A binder for the PTS sugar transporter subunit IIB from the Terrabacteria group faces a site of mixed chemistry. Exposed methionines on the target's helices offer a greasy, flexible surface, while a neighboring loop presents polar backbone groups and a lysine adds positive charge. The problem is to cover the nonpolar parts without leaving the polar ones short of partners. All structures and binding outcomes here are computed, and none is measured.

Target sequence: MPVKTIMLVCNAGMSTSMLVNKMNQVVEKENKEYTIFAVSSSRVQEEIASKNIDLILLGPQIRYMEDSIKSQVGDVPVHVIDMLDYGTMNAAHVLQTVEDYIMKDDTNE

Starting binder sequence: SRVERTLREMRRLKDELMRRYGDDPEAKAAIEEFGDFSIWRLELAVALGSEELIRDAIEGYLLYKDIHIRKVREIYRRSLAQ

The two are predicted to dock like this:
Amino acid sequence: MPVKTIMLVCNAGMSTSMLVNKMNQVVEKENKEYTIFAVSSSRVQEEIASKNIDLILLGPQIRYMEDSIKSQVGDVPVHVIDMLDYGTMNAAHVLQTVEDYIMKDDTNE
Amino acid sequence: SRVERTLREMRRLKDELMRRYGDDPEAKAAIEEFGDFSIWRLELAVALGSEELIRDAIEGYLLYKDIHIRKVREIYRRSLAQ
């Protein structure tokens, strides 16, 4: 399986950077193959133009931007992180949600 | 309590950064994002009654506080160069 690239987005990129750090700890501990990083909402277009992004996760504080971001990123899936997962930094559950979106397509062939 | 002291510190830091740098819209947004998120996360942990979540919220704030301050200062410095 090629490494999947997951981009997390919030206003300034700080709160999603905290969650990304915890998600990367889970990825390392469980020896999974994901590239996970955080950007501010103002950099979404630039990142999409320069990288192959497999999934975009929005912090719940910017849920109001969901339609705008979808219009910028074409066919790349966009989902909003669950508010409770975000507030509790439940990185394992966020990652499970990522896997549900991505890995089900591979196994359902 | 550690929770009450940390909440007071969180509010004081947010207010101080807003007084110093809040006239720049980008710095203001960064201050609000980190400050409001940190407070909300700790208050949520208290409401859930989880000592583990409380500890994690406080440690997360303390770990990222200095990085946040430096980021706000850099945003502001860049705005002055324009």

This 82-residue minibinder meets the target with its second and third helices. Each design mutates the best design so far, initially the starting binder, and is compared with it.

## Design 1: positions 41 and 64

With asparagine in place of Arg41 and arginine in place of Tyr64, the predicted strength of binding shrinks sharply. Binder Arg41, on the second helix, lies against target Met89, close to the like charge of target Lys22. Binder Tyr64, on the third helix, covers target Met14 and Met18.

The variant cannot be placed reliably on the target, so its contacts are unknown. Trading an aromatic ring for a charge beside methionines may be costly, but the two mutations cannot be judged separately.

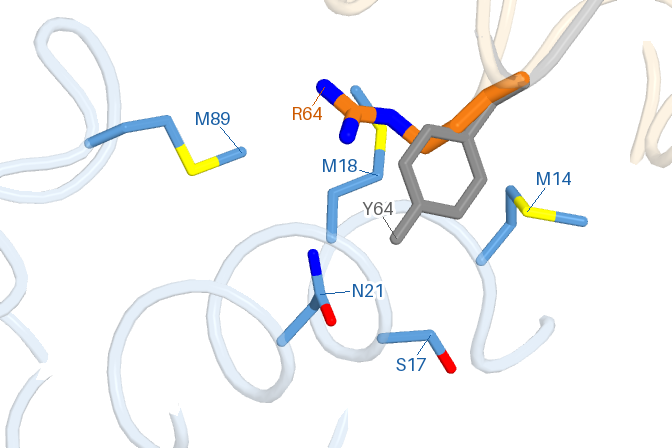
Arginine in place of Tyr64 near target Met14, Ser17, Met18, Asn21 and Met89, with the variant laid onto the earlier pose (old side chain gray, new one orange, target residues blue). Only one of the repeated predictions is pictured each time, with dashes for its possible hydrogen bonds; a bond that most other predictions lack is treated as absent in the text.

## Design 2: positions 33 and 64

This design has serine in place of Glu33 and methionine in place of Tyr64, and its predicted affinity decreases. Binder Glu33, on the second helix, rests against target Cys10, Asn11, Ala12 and Ser15, hydrogen bonding to Ser15 and to the backbone of Asn11 and Ala12.

The variant docks differently: Ser33 meets the target's own Tyr64, and binder Met64 moves to target Asn11 and Ala12. Either mutation could have unsettled the original arrangement.

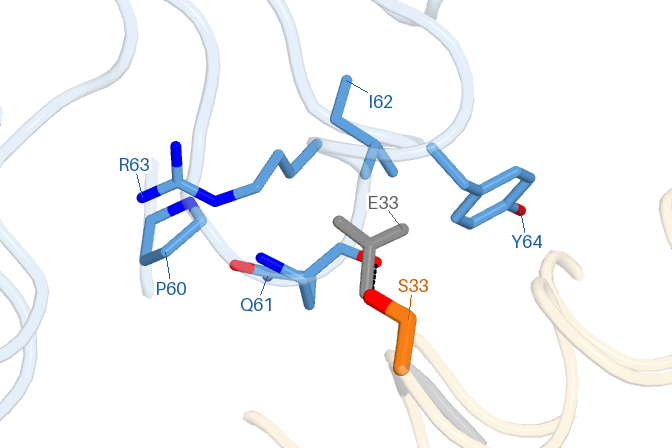
Serine in place of Glu33 near target Pro60, Gln61, Ile62, Arg63 and Tyr64, with the old binder laid onto the new pose.

## Design 3: position 9

Aspartate in place of Glu9 leaves computed binding about level. This position is on the binder's first helix, and neither side chain makes lasting contact with the target. Shortening an acid away from the interface, while keeping its charge, presumably alters little that the target encounters.

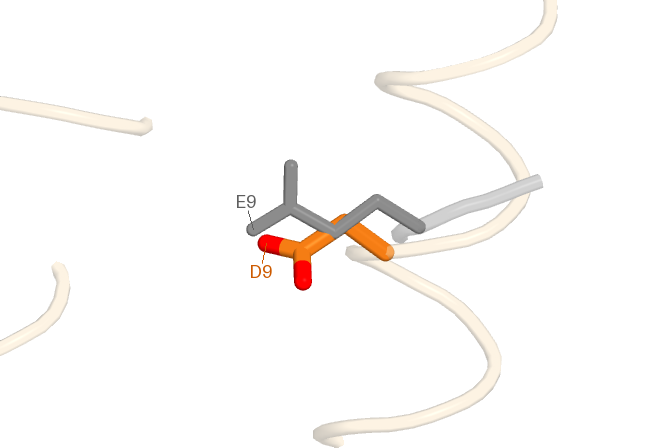
Aspartate in place of Glu9, with no target residue close enough to be drawn.

## Design 4: position 71

For the variant with aspartate in place of Lys71, the predicted strength of binding persists, roughly unchanged. Binder Lys71, on the third helix, donates a hydrogen bond to the backbone of target Ala12, whereas Asp71 only grazes target Met14. The bond appears dispensable here, perhaps because water can readily replace a flexible lysine as a partner. With no clear gain, Lys71 stays.

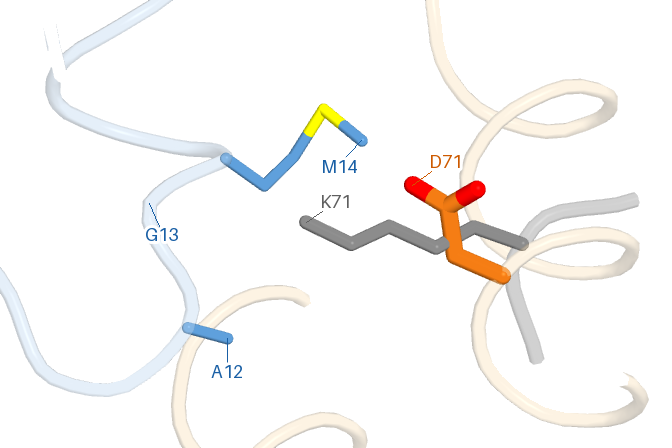
Aspartate in place of Lys71 near target Ala12, Gly13 and Met14.

## Design 5: positions 33 and 48

With glutamine in place of Glu33 and tyrosine in place of Leu48, modelled affinity decreases steeply. Binder Leu48, on the second helix, only brushes target Leu84 and Thr88, while Glu33 hydrogen bonds to the target loop.

No dependable bound arrangement emerges. Glutamine keeps glutamate's length but lacks the charge that suits backbone NH groups, and tyrosine adds bulk at the rim. Either change might be responsible.

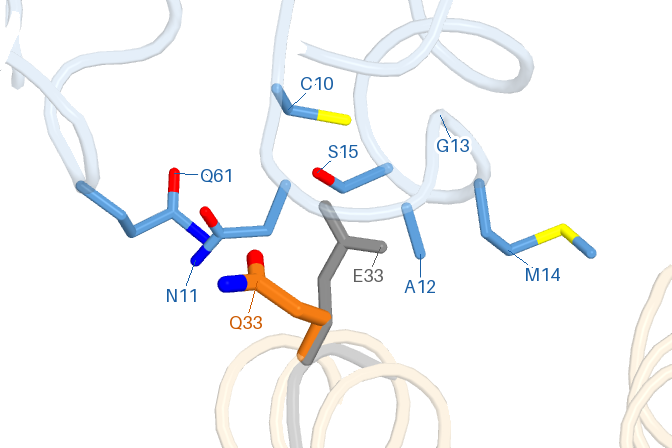
Glutamine in place of Glu33 near target Cys10 through Ser15 and Gln61, with the variant laid onto the earlier pose.

## Design 6: position 56

Histidine in place of Asp56 sends predicted binding far downward. Binder Asp56, on the third helix, forms a salt bridge with target Lys22, and the variant has no trustworthy placement.

Histidine is larger and mostly neutral. The loss may reflect its shape, or the removal of a negative charge from a region where target Lys22 and binder Arg41 are both positive. It does not establish that the bridge itself is essential.

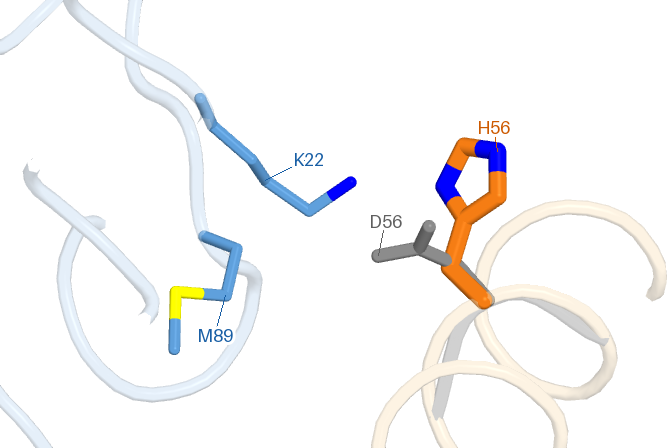
Histidine in place of Asp56 near target Lys22 and Met89, with the variant laid onto the earlier pose.

## Design 7: position 37

For the variant with serine in place of Phe37, the expected strength of binding shrinks. Binder Phe37 projects from the second helix among target Ser15, Met18, Tyr86 and Met89. The variant's position on the target is uncertain, but a small hydroxyl side chain would probably leave this largely nonpolar space unfilled. The starting binder remains the best design so far.

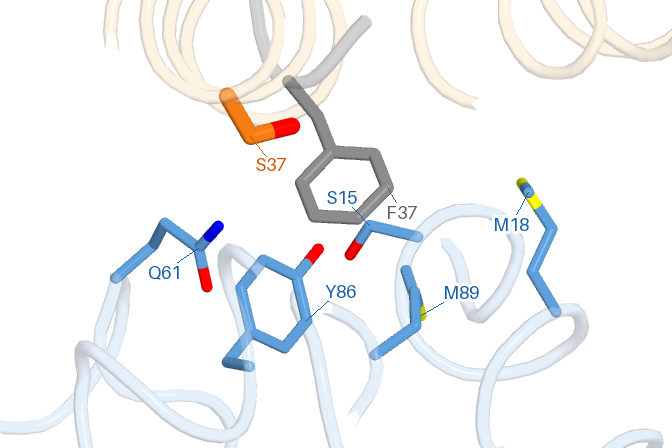
Serine in place of Phe37 near target Ser15, Met18, Gln61, Tyr86 and Met89.

## Design 8: position 33

With aspartate in place of Glu33, predicted affinity increases. The shorter acid keeps the hydrogen bond to target Ser15, but its backbone partners change from Asn11 and Ala12 to Met14 and Ser15, and it now rests against Gly13. A carboxylate is well suited to the NH groups at the start of a helix, and aspartate's reach seems to place it there.

Elsewhere, binder Ala30 settles against target Ala12, and binder Tyr64 hydrogen bonds to target Asn21. The salt bridge from binder Asp56 to target Lys22 disappears, so a predicted gain is possible without it. Asp33 is carried forward.

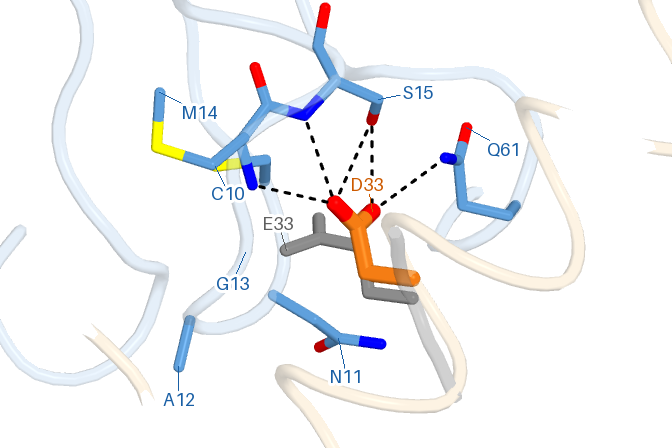
Aspartate in place of Glu33 near target Cys10 through Ser15 and Gln61.

## Design 9: positions 33 and 64

Glutamate in place of Asp33, together with asparagine in place of Tyr64, pushes computed binding far downward. The mutations replace the acid held at target Met14 and Ser15 and the ring against target Met14, Met18 and Asn21, and no reliable complex results.

This sequence differs from the starting binder, which does have a defined interface, only by Asn64. That suggests a small polar residue serves the methionine surface poorly, though both mutations may contribute to the drop.

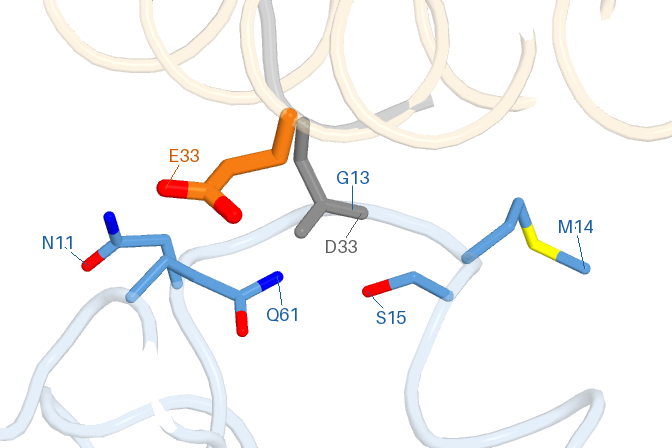
Glutamate in place of Asp33 near target Asn11, Gly13, Met14, Ser15 and Gln61, with the variant laid onto the earlier pose.

## Design 10: positions 53 and 64

For the variant with phenylalanine in place of Leu53 and arginine in place of Tyr64, the predicted strength of binding shrinks greatly. Binder Leu53, on the third helix, touches target Thr88, and Tyr64 covers target Met14 and Met18.

The variant's docking is too uncertain to read. Arg64 has now accompanied a large loss twice, consistent with a poor match to the methionines, but each time another mutation came with it.

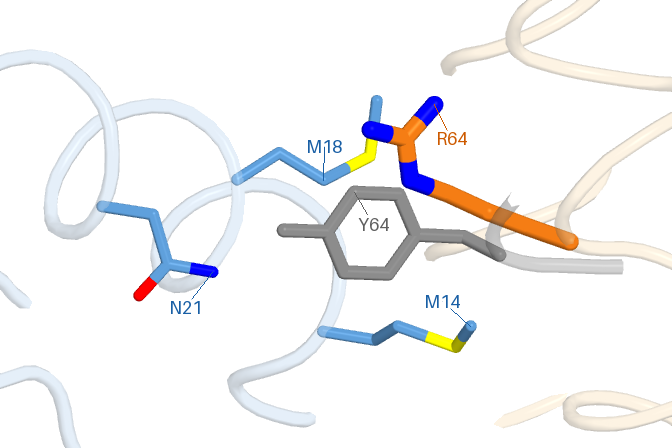
Arginine in place of Tyr64 near target Met14, Met18 and Asn21.

## Design 11: positions 64 and 67

This design has tryptophan in place of Tyr64 and lysine in place of Ile67, and its modelled affinity increases. Binder Trp64 gives up tyrosine's hydrogen bond to target Asn21 but spreads across Met14, Ser17, Met18 and Asn21. One turn along the third helix, binder Lys67 touches target Met14, as isoleucine did.

The broad indole plausibly covers the methionines better, and lysine's hydrocarbon stem can pack while its charge stays in water. Neither mutation can be credited alone, and both are carried forward.

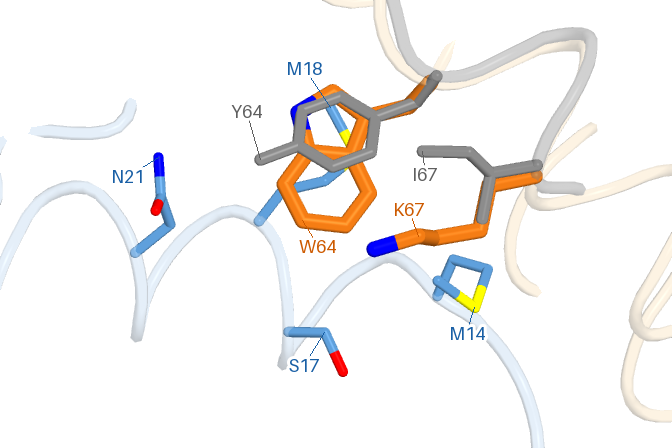
Tryptophan in place of Tyr64 and lysine in place of Ile67 near target Met14, Ser17, Met18 and Asn21.

## Design 12: position 64

Glutamate in place of Trp64 drives predicted binding steeply downward. Of the surface that tryptophan covers, Glu64 reaches only target Met18. Binder His68 now touches target Met14, while binder Asp33 slips from target Gly13 to Ala12, and binder Ala30 loses Ala12.

This single mutation shows that position 64 matters to the prediction. An acid probably leaves the methionines poorly covered and pays a penalty for shedding water beside them.

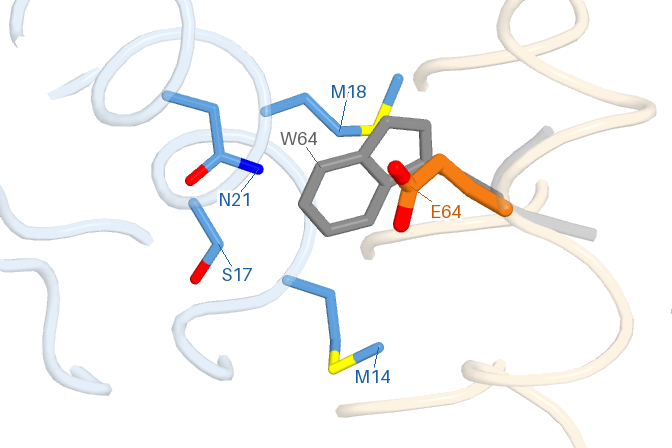
Glutamate in place of Trp64 near target Met14, Ser17, Met18 and Asn21.

## Design 13: position 44

For the variant with methionine in place of Leu44, the computed strength of binding shrinks. In the best design so far, binder Leu44, on the second helix, sits against target Leu84 and Gly87. Met44 keeps only Gly87, and the return of the bridge between binder Asp56 and target Lys22 does not compensate. Both side chains are nonpolar, so leucine's branched shape seems the better fit.

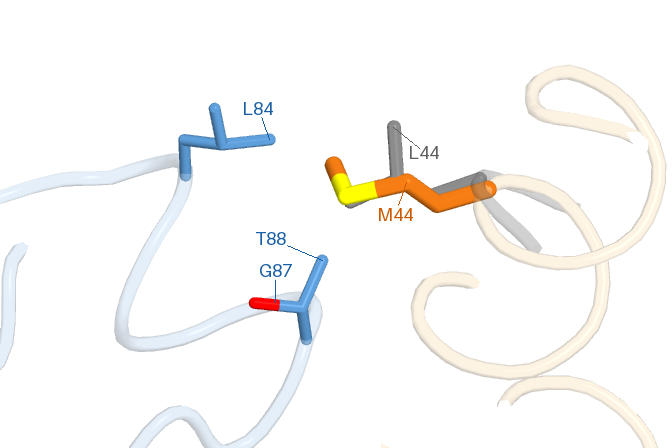
Methionine in place of Leu44 near target Leu84, Gly87 and Thr88.

## Design 14: position 33

With glutamate in place of Asp33, this time alone, predicted affinity decreases. The longer acid returns to the backbone of target Asn11 and Ala12, abandoning its hydrogen bonds to Met14 and Ser15. Binder Ala30 loses target Ala12, although binder Phe34 gains target Met14 and the Asp56 bridge re-forms.

Aspartate is thus favored with either tyrosine or tryptophan at binder position 64. Since the two acids carry the same charge, reach is the likely difference.

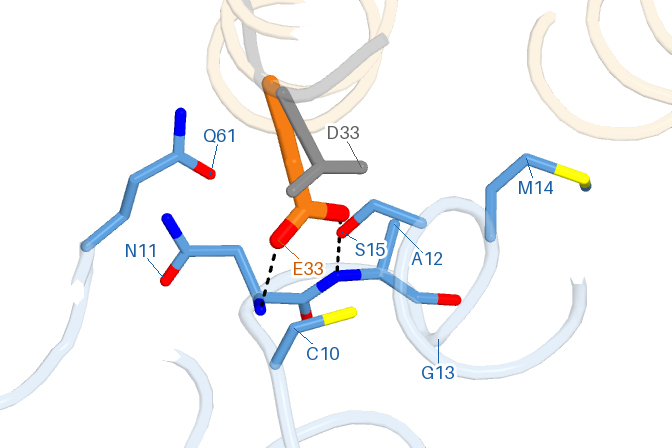
Glutamate in place of Asp33 near target Cys10 through Ser15 and Gln61.

## Design 15: positions 53 and 75

Phenylalanine in place of Leu53, with methionine in place of Ile75, turns expected binding sharply downward. Binder Phe53 still touches target Thr88. Further along the third helix, Met75 lacks even the faint contact Ile75 makes with target Ala12.

Binder Arg41 gains packing and a backbone hydrogen bond at target Gly87, but binder Asp33 shifts from target Gly13 to Ala12, and Ala30 loses its contact. These small changes do not clearly explain so large a loss. Phe53 is suspect after its second appearance, but is never tested alone.

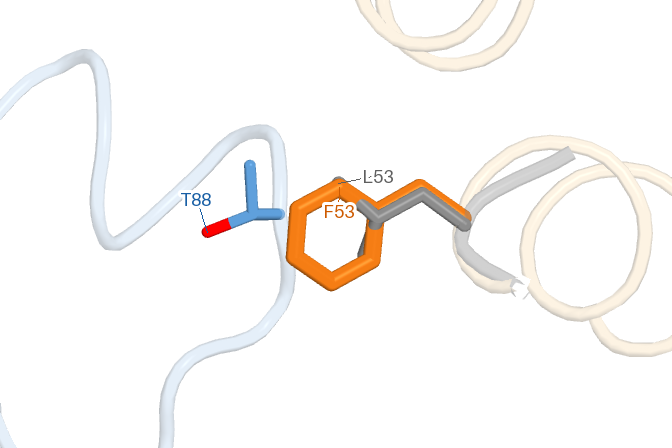
Phenylalanine in place of Leu53 near target Thr88.

## Design 16: position 34

For the variant with tryptophan in place of Phe34, the predicted strength of binding shrinks. Binder Phe34, on the second helix, touches target Met18, and Trp34 reaches Met14 as well. The Asp56 bridge also returns.

However, neighboring Asp33 loses its contact with target Gly13 and its hydrogen bond to the Met14 backbone, and binder Ala30 leaves target Ala12. The larger ring appears to gain packing at the expense of the polar anchor.

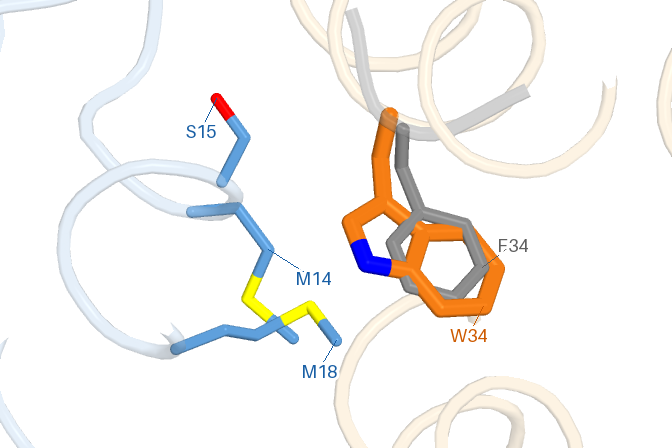
Tryptophan in place of Phe34 near target Met14, Ser15 and Met18.

## Design 17: position 29

With valine in place of Ala29, modelled affinity increases. Binder Ala29, a turn before Asp33 on the second helix, hardly reaches target Asn11, whereas Val29 packs against it. Binder Lys71 also regains its hydrogen bond to the backbone of target Ala12. Valine's extra methyl groups probably close a small gap beside the loop without displacing the aspartate, and the mutation is kept.

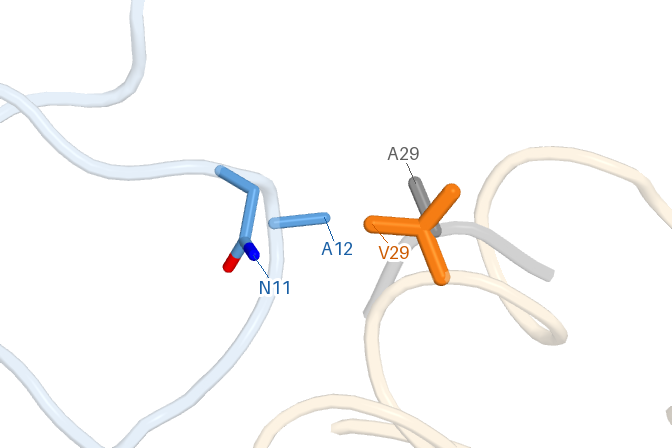
Valine in place of Ala29 near target Asn11 and Ala12.

## What this target wants

Design 17 is the best overall, carrying Val29, Asp33, Trp64 and Lys67. It is predicted to bind far better than the starting binder, through a confidently modelled interface.

Final binder sequence: SRVERTLREMRRLKDELMRRYGDDPEAKVAIEDFGDFSIWRLELAVALGSEELIRDAIEGYLLWKDKHIRKVREIYRRSLAQ

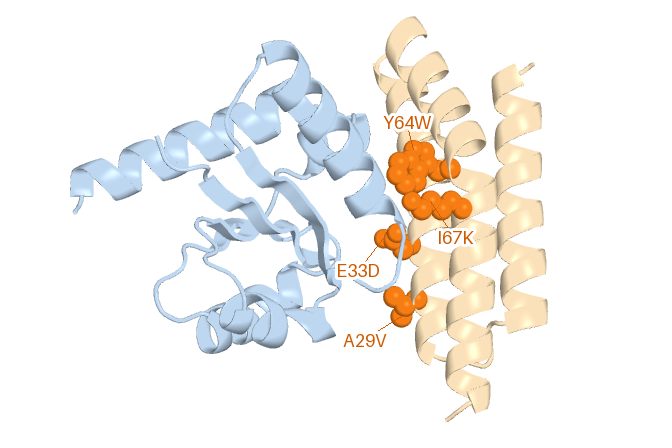
The final complex, with the target pale blue, the binder pale orange and the side chains that differ from the start as orange spheres.

The predictions favor a short acid at binder position 33, which in the final complex hydrogen bonds to target Asn11, Ser15 and Gln61 and to the backbone of Met14 and Ser15. Compact nonpolar residues, Val29 and Ala30, fit against the adjoining loop.

Over target Met14 and Met18, they favor a broad aromatic at binder position 64, with tryptophan doing best in the company of Lys67. They also favor phenylalanine at positions 34 and 37, and leucine at 44 against target Leu84, Gly87 and Thr88. Binder Trp40 covers target Met83 and Gly87 but is untested. Leu53 and Asp56 are worth retaining, although the final complex lacks the Asp56 salt bridge.

The predictions disfavor charged or small polar residues at position 64, serine at 37, methionine at 44 and histidine at 56. Above all, they argue against lengthening the acid at 33 or enlarging the ring at 34, since both disturb the binder's hold on the target loop.